Target, a carrier domain-containing protein from a Verrucomicrobiota bacterium: MPTELTDEQIKKVNHEFRRCREGTAEAIINLRRTGDTALIPEILRGIVWRYVRPEAREQVEKASLETPLSALGMDSLMMLEVVLDVQDALDVTVEDAELRRVKTFNDVSELLMQRFTEIHQAA

Starting design, an 88-residue minibinder: SEEERDFFLRFMYALFGKLAKNPENFDEILEESLKKVKKKYPNHPGFIKLVEEFIEYLKKKKGRVLENVRKYADQYLKYEDEYDELLN

Predicted structure:
Amino acid sequence: MPTELTDEQIKKVNHEFRRCREGTAEAIINLRRTGDTALIPEILRGIVWRYVRPEAREQVEKASLETPLSALGMDSLMMLEVVLDVQDALDVTVEDAELRRVKTFNDVSELLMQRFTEIHQAA
Amino acid sequence: SEEERDFFLRFMYALFGKLAKNPENFDEILEESLKKVKKKYPNHPGFIKLVEEFIEYLKKKKGRVLENVRKYADQYLKYEDEYDELLN
Repeated sequence: MPTELTDEQIKKVNHEFRRCREGTAEAIINLRRTGDTALIPEILRGIVWRYVRPEAREQVEKASLETPLSALGMDSLMMLEVVLDVQDALDVTVEDAELRRVKTFNDVSELLMQRFTEIHQAA
Repeated sequence: SEEERDFFLRFMYALFGKLAKNPENFDEILEESLKKVKKKYPNHPGFIKLVEEFIEYLKKKKGRVLENVRKYADQYLKYEDEYDELLN
């Protein structure tokens, strides 16, 4: 699934994700170039970092994969914003039933890695 | 609670399914949905407030929401039937 990205596509990613944690846009670009799903947890963390309150950002940077997303002070609107950004970043969708089952960073990361593989790397 | 979160997620997906079917009716769909929520769930003021905030967010970010809905319409359309089940 590696692909060449145009300068315009790179600029769009850098602009759209400019407010995320440093390195997030670069990780998204690398994911699109290589298909390396190991980048997805880092991308998710960078997106969540953007939407939590500033005082929770250090906690997001240090949170273990088992940290409940609710423990970071996320409300339903923040979750919507994260979902929209994640779908755009990974060019995937997630199902309602799947989102209802996730509780931690790890749950979401594993879901996203699976969905990315199913959509972009299915052979 | 998890039950309230799960129900809100069902509503969110159903609303996006409705928008995917009739994106030109964005404003009308959002206003009708709020009226239906208030009518069907009058004893749930926390849920009503959450839906009000959600709808206000969607209006504020209309361009982004419609871009998402158009891009992933095939996925969201699967949930359109749940709209009536949840709100009628």

The binder lays helices 1 and 3 across a hydrophobic patch formed by target M79, L80, L84 and L99. Beside it lie the target's 91–95 loop and an acidic rim that includes D85, D91, E95 and D96. All structures and binding effects here are computed, not measured.

Each round mutates the reference, meaning the best binder so far, and is compared with it.

## Round 1: Y13R

Y13R is predicted to bind far more weakly. In helix 1, Y13 lies against target V94, E95, D96 and L99 and hydrogen-bonds to the V94 backbone. Arginine might seem suited to those acids, but the variant cannot be placed reliably on the target. The broad aromatic ring probably matters more here than charge.

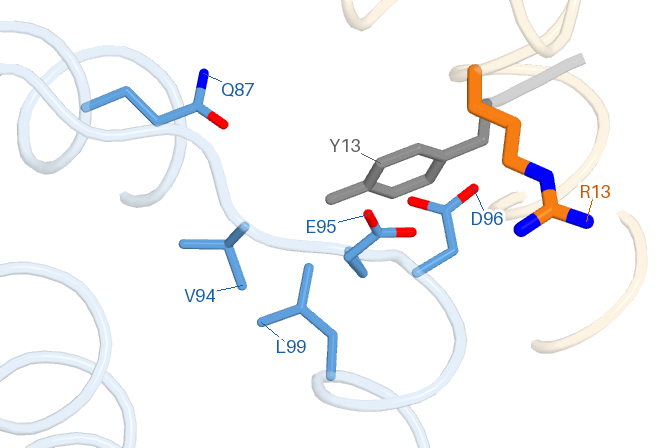
Y13R near target V94, E95, D96 and L99, with the old side chain gray, the new one orange and target residues blue. In every panel, a dashed line is a polar contact in that particular model; the text counts only contacts that most of the models share.

## Round 2: D6R + N68H + K71I

D6R + N68H + K71I ranks far worse, with no dependable binding mode. D6 rests against target R100, so arginine there could be repelled. In helix 3, N68 touches target L84, and isoleucine cannot replace K71's salt bridge to target D91. Any of these could contribute.

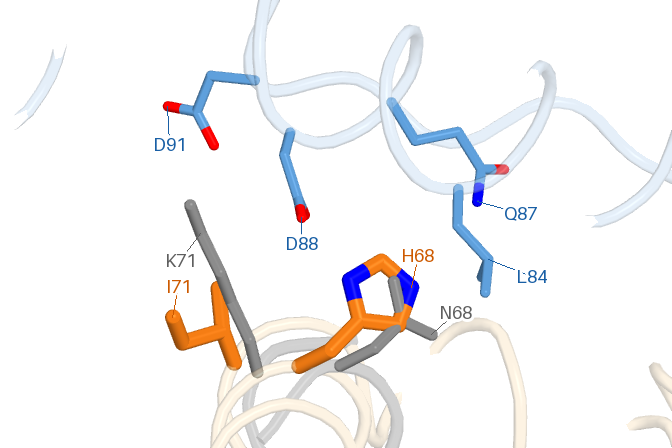
N68H and K71I near target L84, D88 and D91.

## Round 3: E53D

E53D leaves predicted binding about the same. Both acids only graze target L77 from helix 3, so shortening the side chain has little to disturb. The starting design remains the reference.

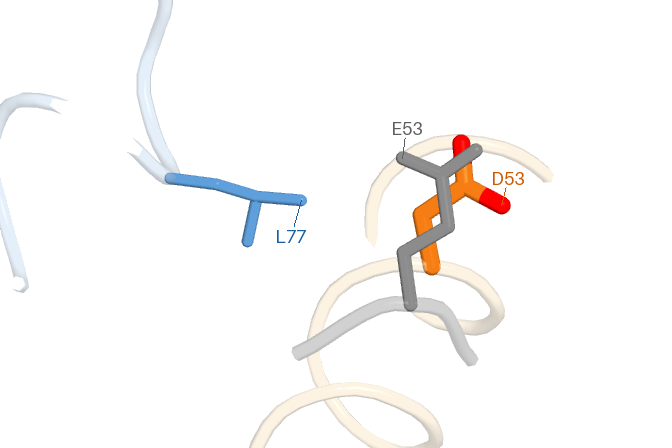
E53D beside target L77.

## Round 4: L9I + N68S + Y72R

L9I + N68S + Y72R is expected to enhance affinity, and it becomes the reference. I9 keeps leucine's contact with target L99 and trades M79 for D96 and R100. The smaller S68 draws back from target L84.

In helix 3, R72 gives up tyrosine's packing against target V92 and T93, but forms salt bridges to D88 and D91 and hydrogen bonds to the Q87 and V92 backbones. Binder K71 meanwhile loses its bridge to D91. Arginine suits this acidic rim chemically, though the credit belongs to the set.

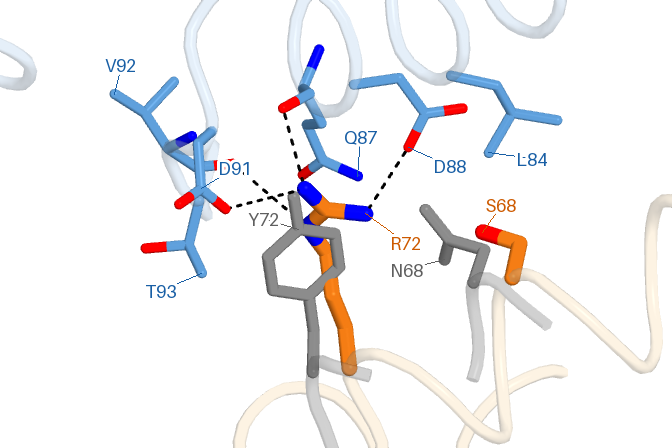
Y72R and N68S near target L84, Q87, D88 and D91.

## Round 5: R72Q

R72Q is expected to hurt badly. Glutamine merely leans on target T93, losing arginine's salt bridges and backbone hydrogen bonds. Binder K71 regains target D91, evidently without making up the loss. Position 72 seems to need a side chain that can reach and grip the loop.

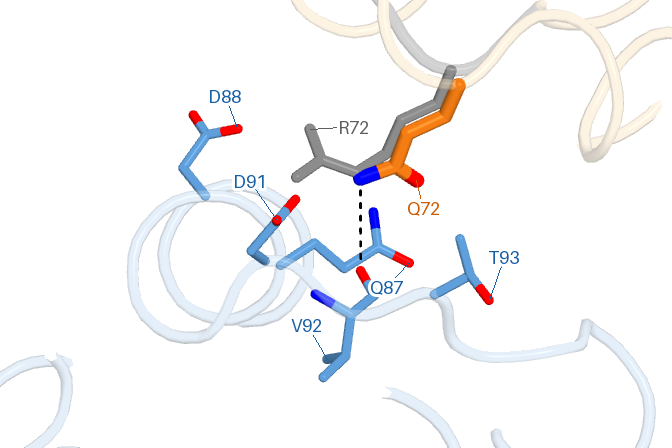
R72Q near target Q87, D88, D91 and T93.

## Round 6: F16W

F16W ranks worse. Either ring in helix 1 touches target L80, but with tryptophan, binder Q75 loses hydrogen bonds to target Q87 and the V94 backbone. The larger ring may shift how the binder sits, although the local contacts do not explain the result.

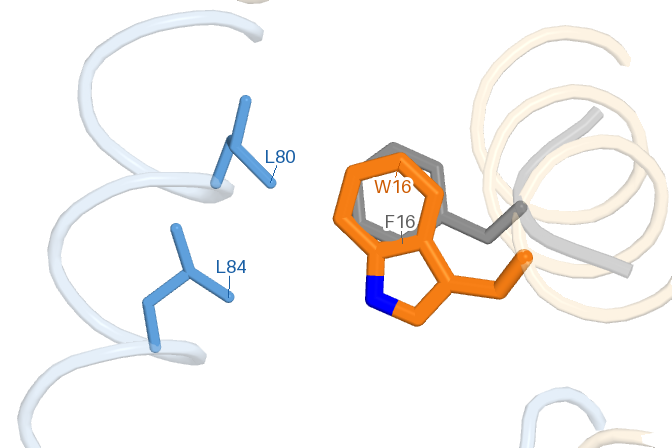
F16W beside target L80 and L84.

## Round 7: F8T + I9E + R72M

F8T + I9E + R72M is predicted to bind much more weakly, and its placement is uncertain. Threonine removes the ring lying against target S76. Glutamate puts a negative charge where I9 meets target L99 and the acidic D96. Methionine cannot reproduce R72's polar network, so all three are plausible liabilities.

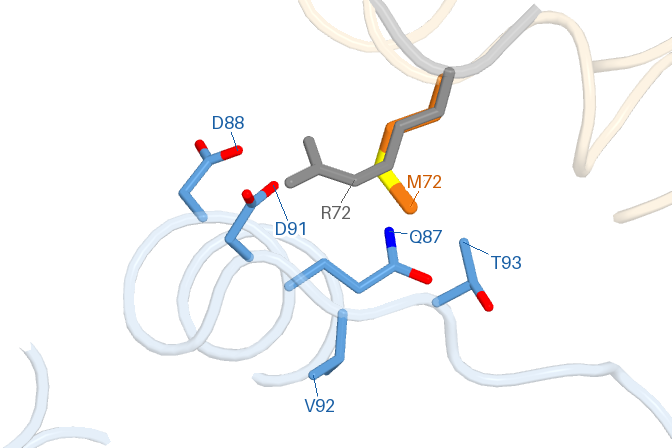
R72M laid onto the reference's pose, near target Q87, D88 and D91.

## Round 8: E2M + D6E + Y76Q

E2M + D6E + Y76Q is expected to reduce affinity. Near the start of helix 1, M2 loses the salt bridge to target K103, while E6 touches target R100 much as aspartate does. In helix 3, Q76 loses tyrosine's hydrogen bond to target Q87. Binder R72 also lets go of target D91, so lost polar contacts are a reasonable explanation.

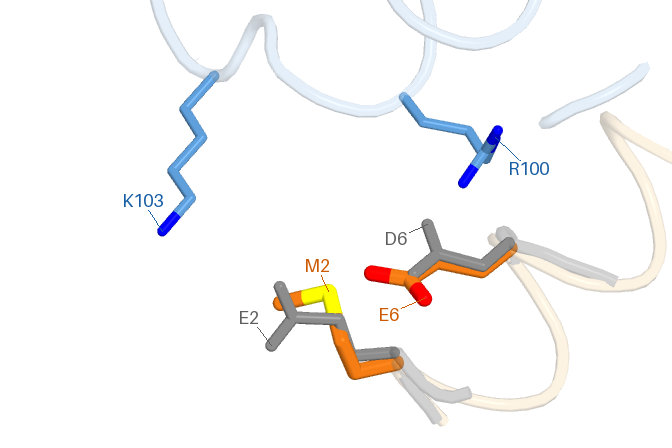
D6E and E2M near target R100 and K103.

## Round 9: R5K + F8Y + M12I + Y79H

R5K + F8Y + M12I + Y79H ranks far worse and yields no trustworthy complex, however conservative the mutations look. R5 hydrogen-bonds to the backbone of target L99, R100 and V102, an arrangement lysine would struggle to copy. The others add a hydroxyl near target S76, put a branched side chain against L80, and shorten the ring that bonds to E95 and D96. Their effects cannot be separated.

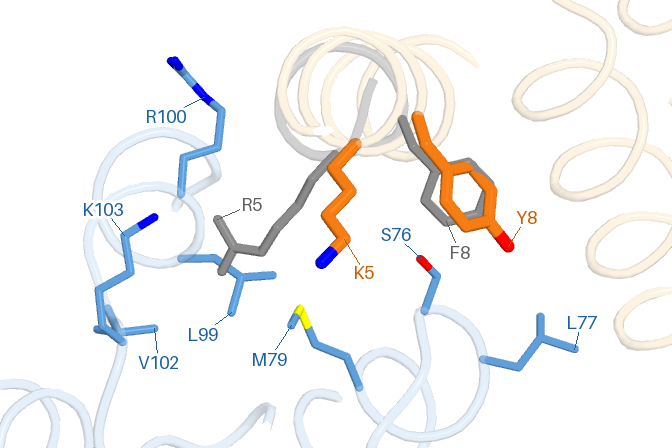
R5K and F8Y laid onto the reference's pose, near target S76, L99, R100 and V102.

## Round 10: R5Y + I9A + K78P

R5Y + I9A + K78P is expected to reduce affinity sharply. Y5 spreads over target S76, M79, L99 and R100 but keeps only the backbone bond to L99. A9 offers less surface to target L99 and R100. P78 loses the salt bridge to target E95, and proline may also distort helix 3.

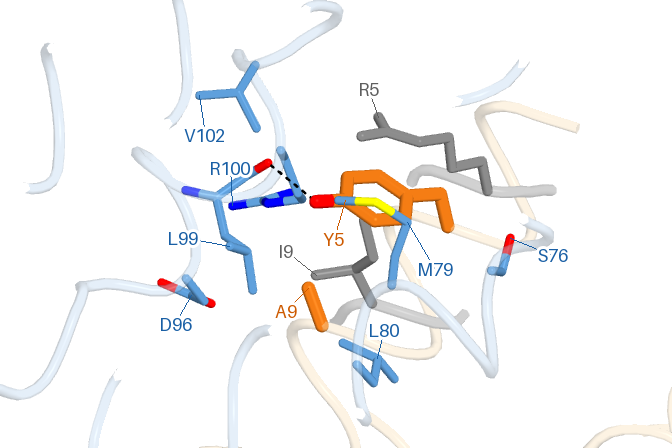
R5Y and I9A near target M79, L99 and R100.

## Round 11: M12F + F16Q + F54L + Y79N

M12F + F16Q + F54L + Y79N ranks about level with the reference and is not kept. F12 extends methionine's contact from target L80 to L84. However, Q16 and L54 both leave target L80, with L54 settling against L77, and N79 loses the hydrogen bonds to target E95 and D96. Gains and losses may be cancelling.

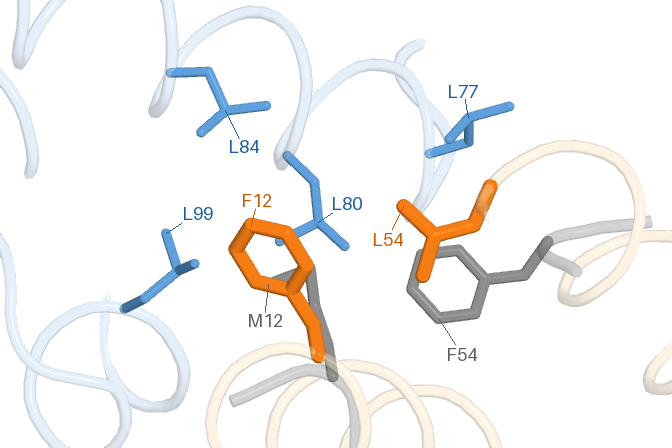
M12F and F54L near target L77, L80 and L84.

## Round 12: E53H

With E53H, predicted affinity is essentially unchanged, and the reference stays. Histidine only brushes target L77, like the acids at this position. In this design, the edge position appears fairly indifferent to charge.

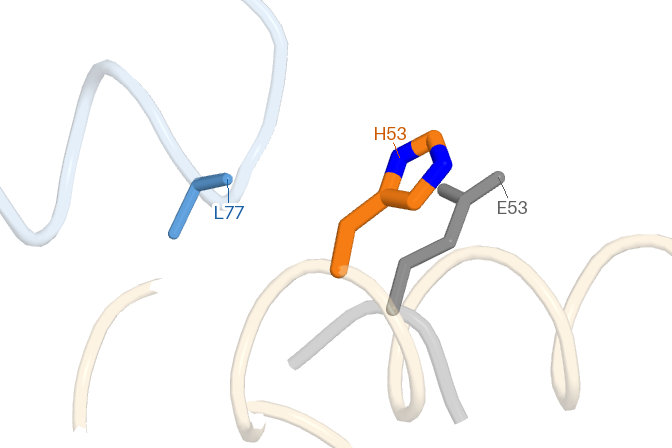
E53H beside target L77.

## Round 13: E53R + R64V + R72N + Y79W

E53R + R64V + R72N + Y79W is predicted to bind far more weakly, with no settled position on the target. Residue 53 has been tolerant, but V64 cannot form the salt bridge to target D85, and tryptophan lacks the hydroxyl Y79 can offer target E95. N72 is shorter still than the glutamine of round 5, making it a likely, though unproven, contributor.

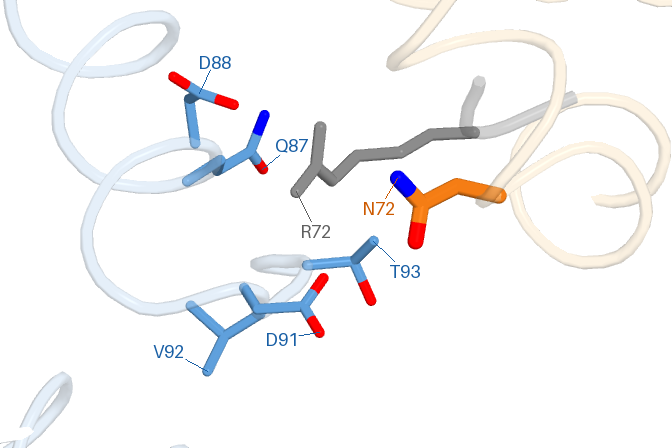
R72N near target Q87, D88 and D91.

## Round 14: M12F

M12F alone is predicted to bind more tightly, giving a new reference. From the middle of helix 1, the phenyl ring covers both target L80 and L84, where methionine reaches only L80. Binder F8 also gains target L77 and L80, while binder Y57 loses them.

A broad, rigid hydrophobe probably covers these leucines better. This also suggests that the other mutations of round 11 together offset a benefit from F12.

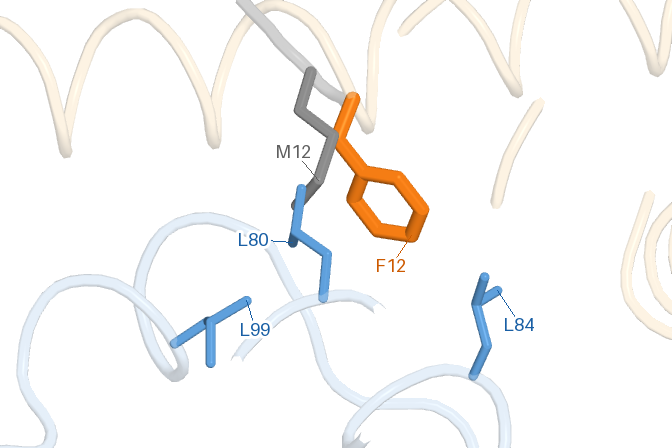
M12F near target L80, L84 and L99.

## Round 15: F8M + I48V + Y57F + R72Y

F8M + I48V + Y57F + R72Y ranks better and takes over as the reference. M8 keeps target S76 and L80 but releases L77, and position 48 stays off the interface. In helix 3, F57 exchanges a hydrogen bond to target Y51 for packing against Y51 and L84, while retaining E81.

Position 72 returns to tyrosine, which replaces arginine's network with hydrogen bonds to target D91 and ring contact with V92 and T93. A positive charge is therefore not essential there. Which mutation drives the gain is unresolved.

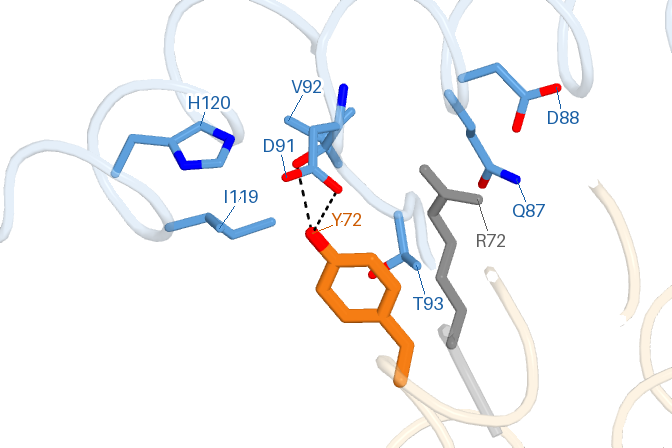
R72Y near target D88, D91, V92 and T93.

## Round 16: M8N + F12R + L50I + K61L

M8N + F12R + L50I + K61L is expected to hurt severely, and no convincing complex emerges. N8 brings a polar group to target L80, and R12 puts a charge where phenylalanine covers target L80, V83 and L84. Burying these groups is probably costly. I50 also reshapes the contact with target L77, and L61 cannot keep the salt bridge to target D85.

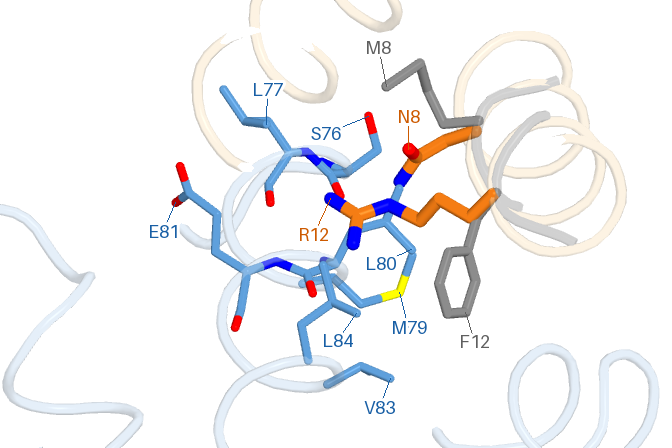
F12R and M8N laid onto the reference's pose, near target L80, V83 and L84.

## Round 17: L50A + K61R + V69A

L50A + K61R + V69A is predicted to bind more weakly. All three lie in helix 3. A50 scarcely reaches target L77, and R61 leaves target D85 to sit near the similarly charged target R50. Position 69 has no lasting target contact either way, though alanine could loosen the binder's own packing.

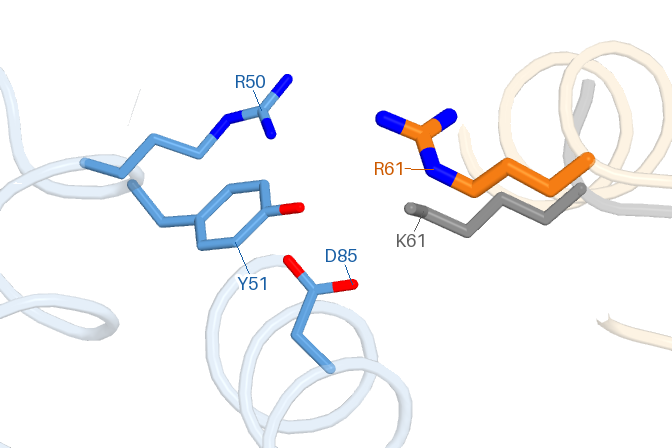
K61R near target R50, Y51 and D85.

## Round 18: L19I + S33A + K61R

L19I + S33A + K61R is expected neither to help nor to hurt appreciably, so it is not adopted. Positions 19 and 33, in helices 1 and 2, do not engage the target. Here R61 preserves the salt bridge to target D85, suggesting that arginine alone does not account for round 17.

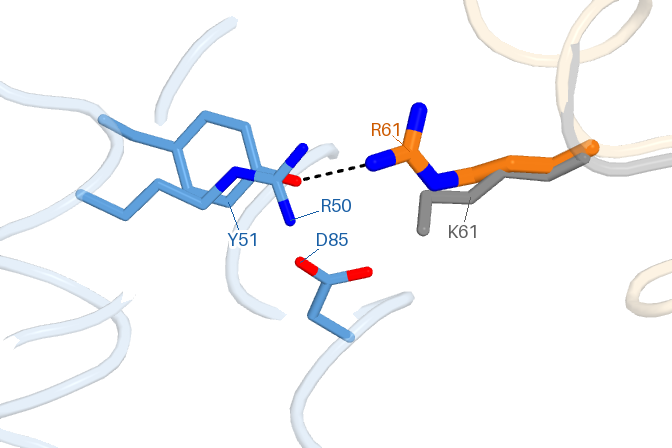
K61R with target D85, R50 and Y51.

## Round 19: F11M + K18Q + K61R

F11M + K18Q + K61R ranks about the same, leaving the reference in place. Positions 11 and 18 in helix 1 make no persistent target contact, and R61 again pairs with target D85. Either basic residue seems able to serve there.

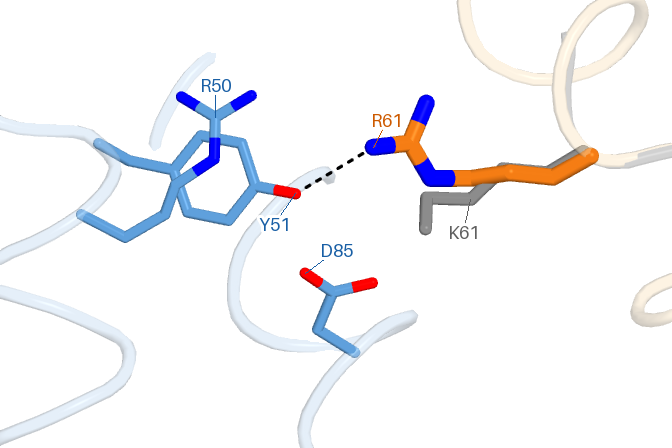
K61R beside target R50, Y51 and D85.

## The resulting design

The best design is the one from round 15: SEEERDFMIRFFYALFGKLAKNPENFDEILEESLKKVKKKYPNHPGFVKLVEEFIEFLKKKKGRVLESVRKYADQYLKYEDEYDELLN

It carries F8M + L9I + M12F + I48V + Y57F + N68S relative to the start. It is predicted to bind far more tightly than the starting design, with a confidently modelled interface.

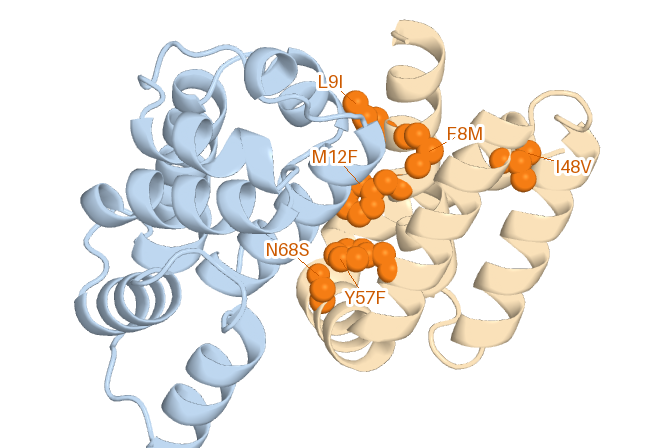
The final complex, with the target pale blue, the binder pale orange and side chains that differ from the start as orange spheres.

## What this target wants

The predictions favor hydrophobic coverage of target L77, M79, L80, V83, L84 and L99. Binder M8, I9, F12, F16, L50, F54 and F57 supply it, with the clearest evidence for phenylalanine at 12. Bigger is not always better, since phenylalanine outranks tryptophan at 16.

Along the target's 91–95 loop, they favor large side chains that combine packing with hydrogen bonding: tyrosine at binder position 13, and tyrosine or arginine at 72. Binder R5, Y76 and Y79 add hydrogen bonds, while D6, K61 (or arginine), K71 and K78 pair with target R100, D85, D91 and E95, respectively. Evidence for these supporting positions comes only from contacts and combined mutations. Position 53 tolerates aspartate or histidine in the designs tested.

The predictions argue most directly against arginine at 13 and glutamine at 72. Less directly, they discourage polar or charged residues at 8, 9 and 12, replacing R5, shrinking L50, and putting proline in helix 3.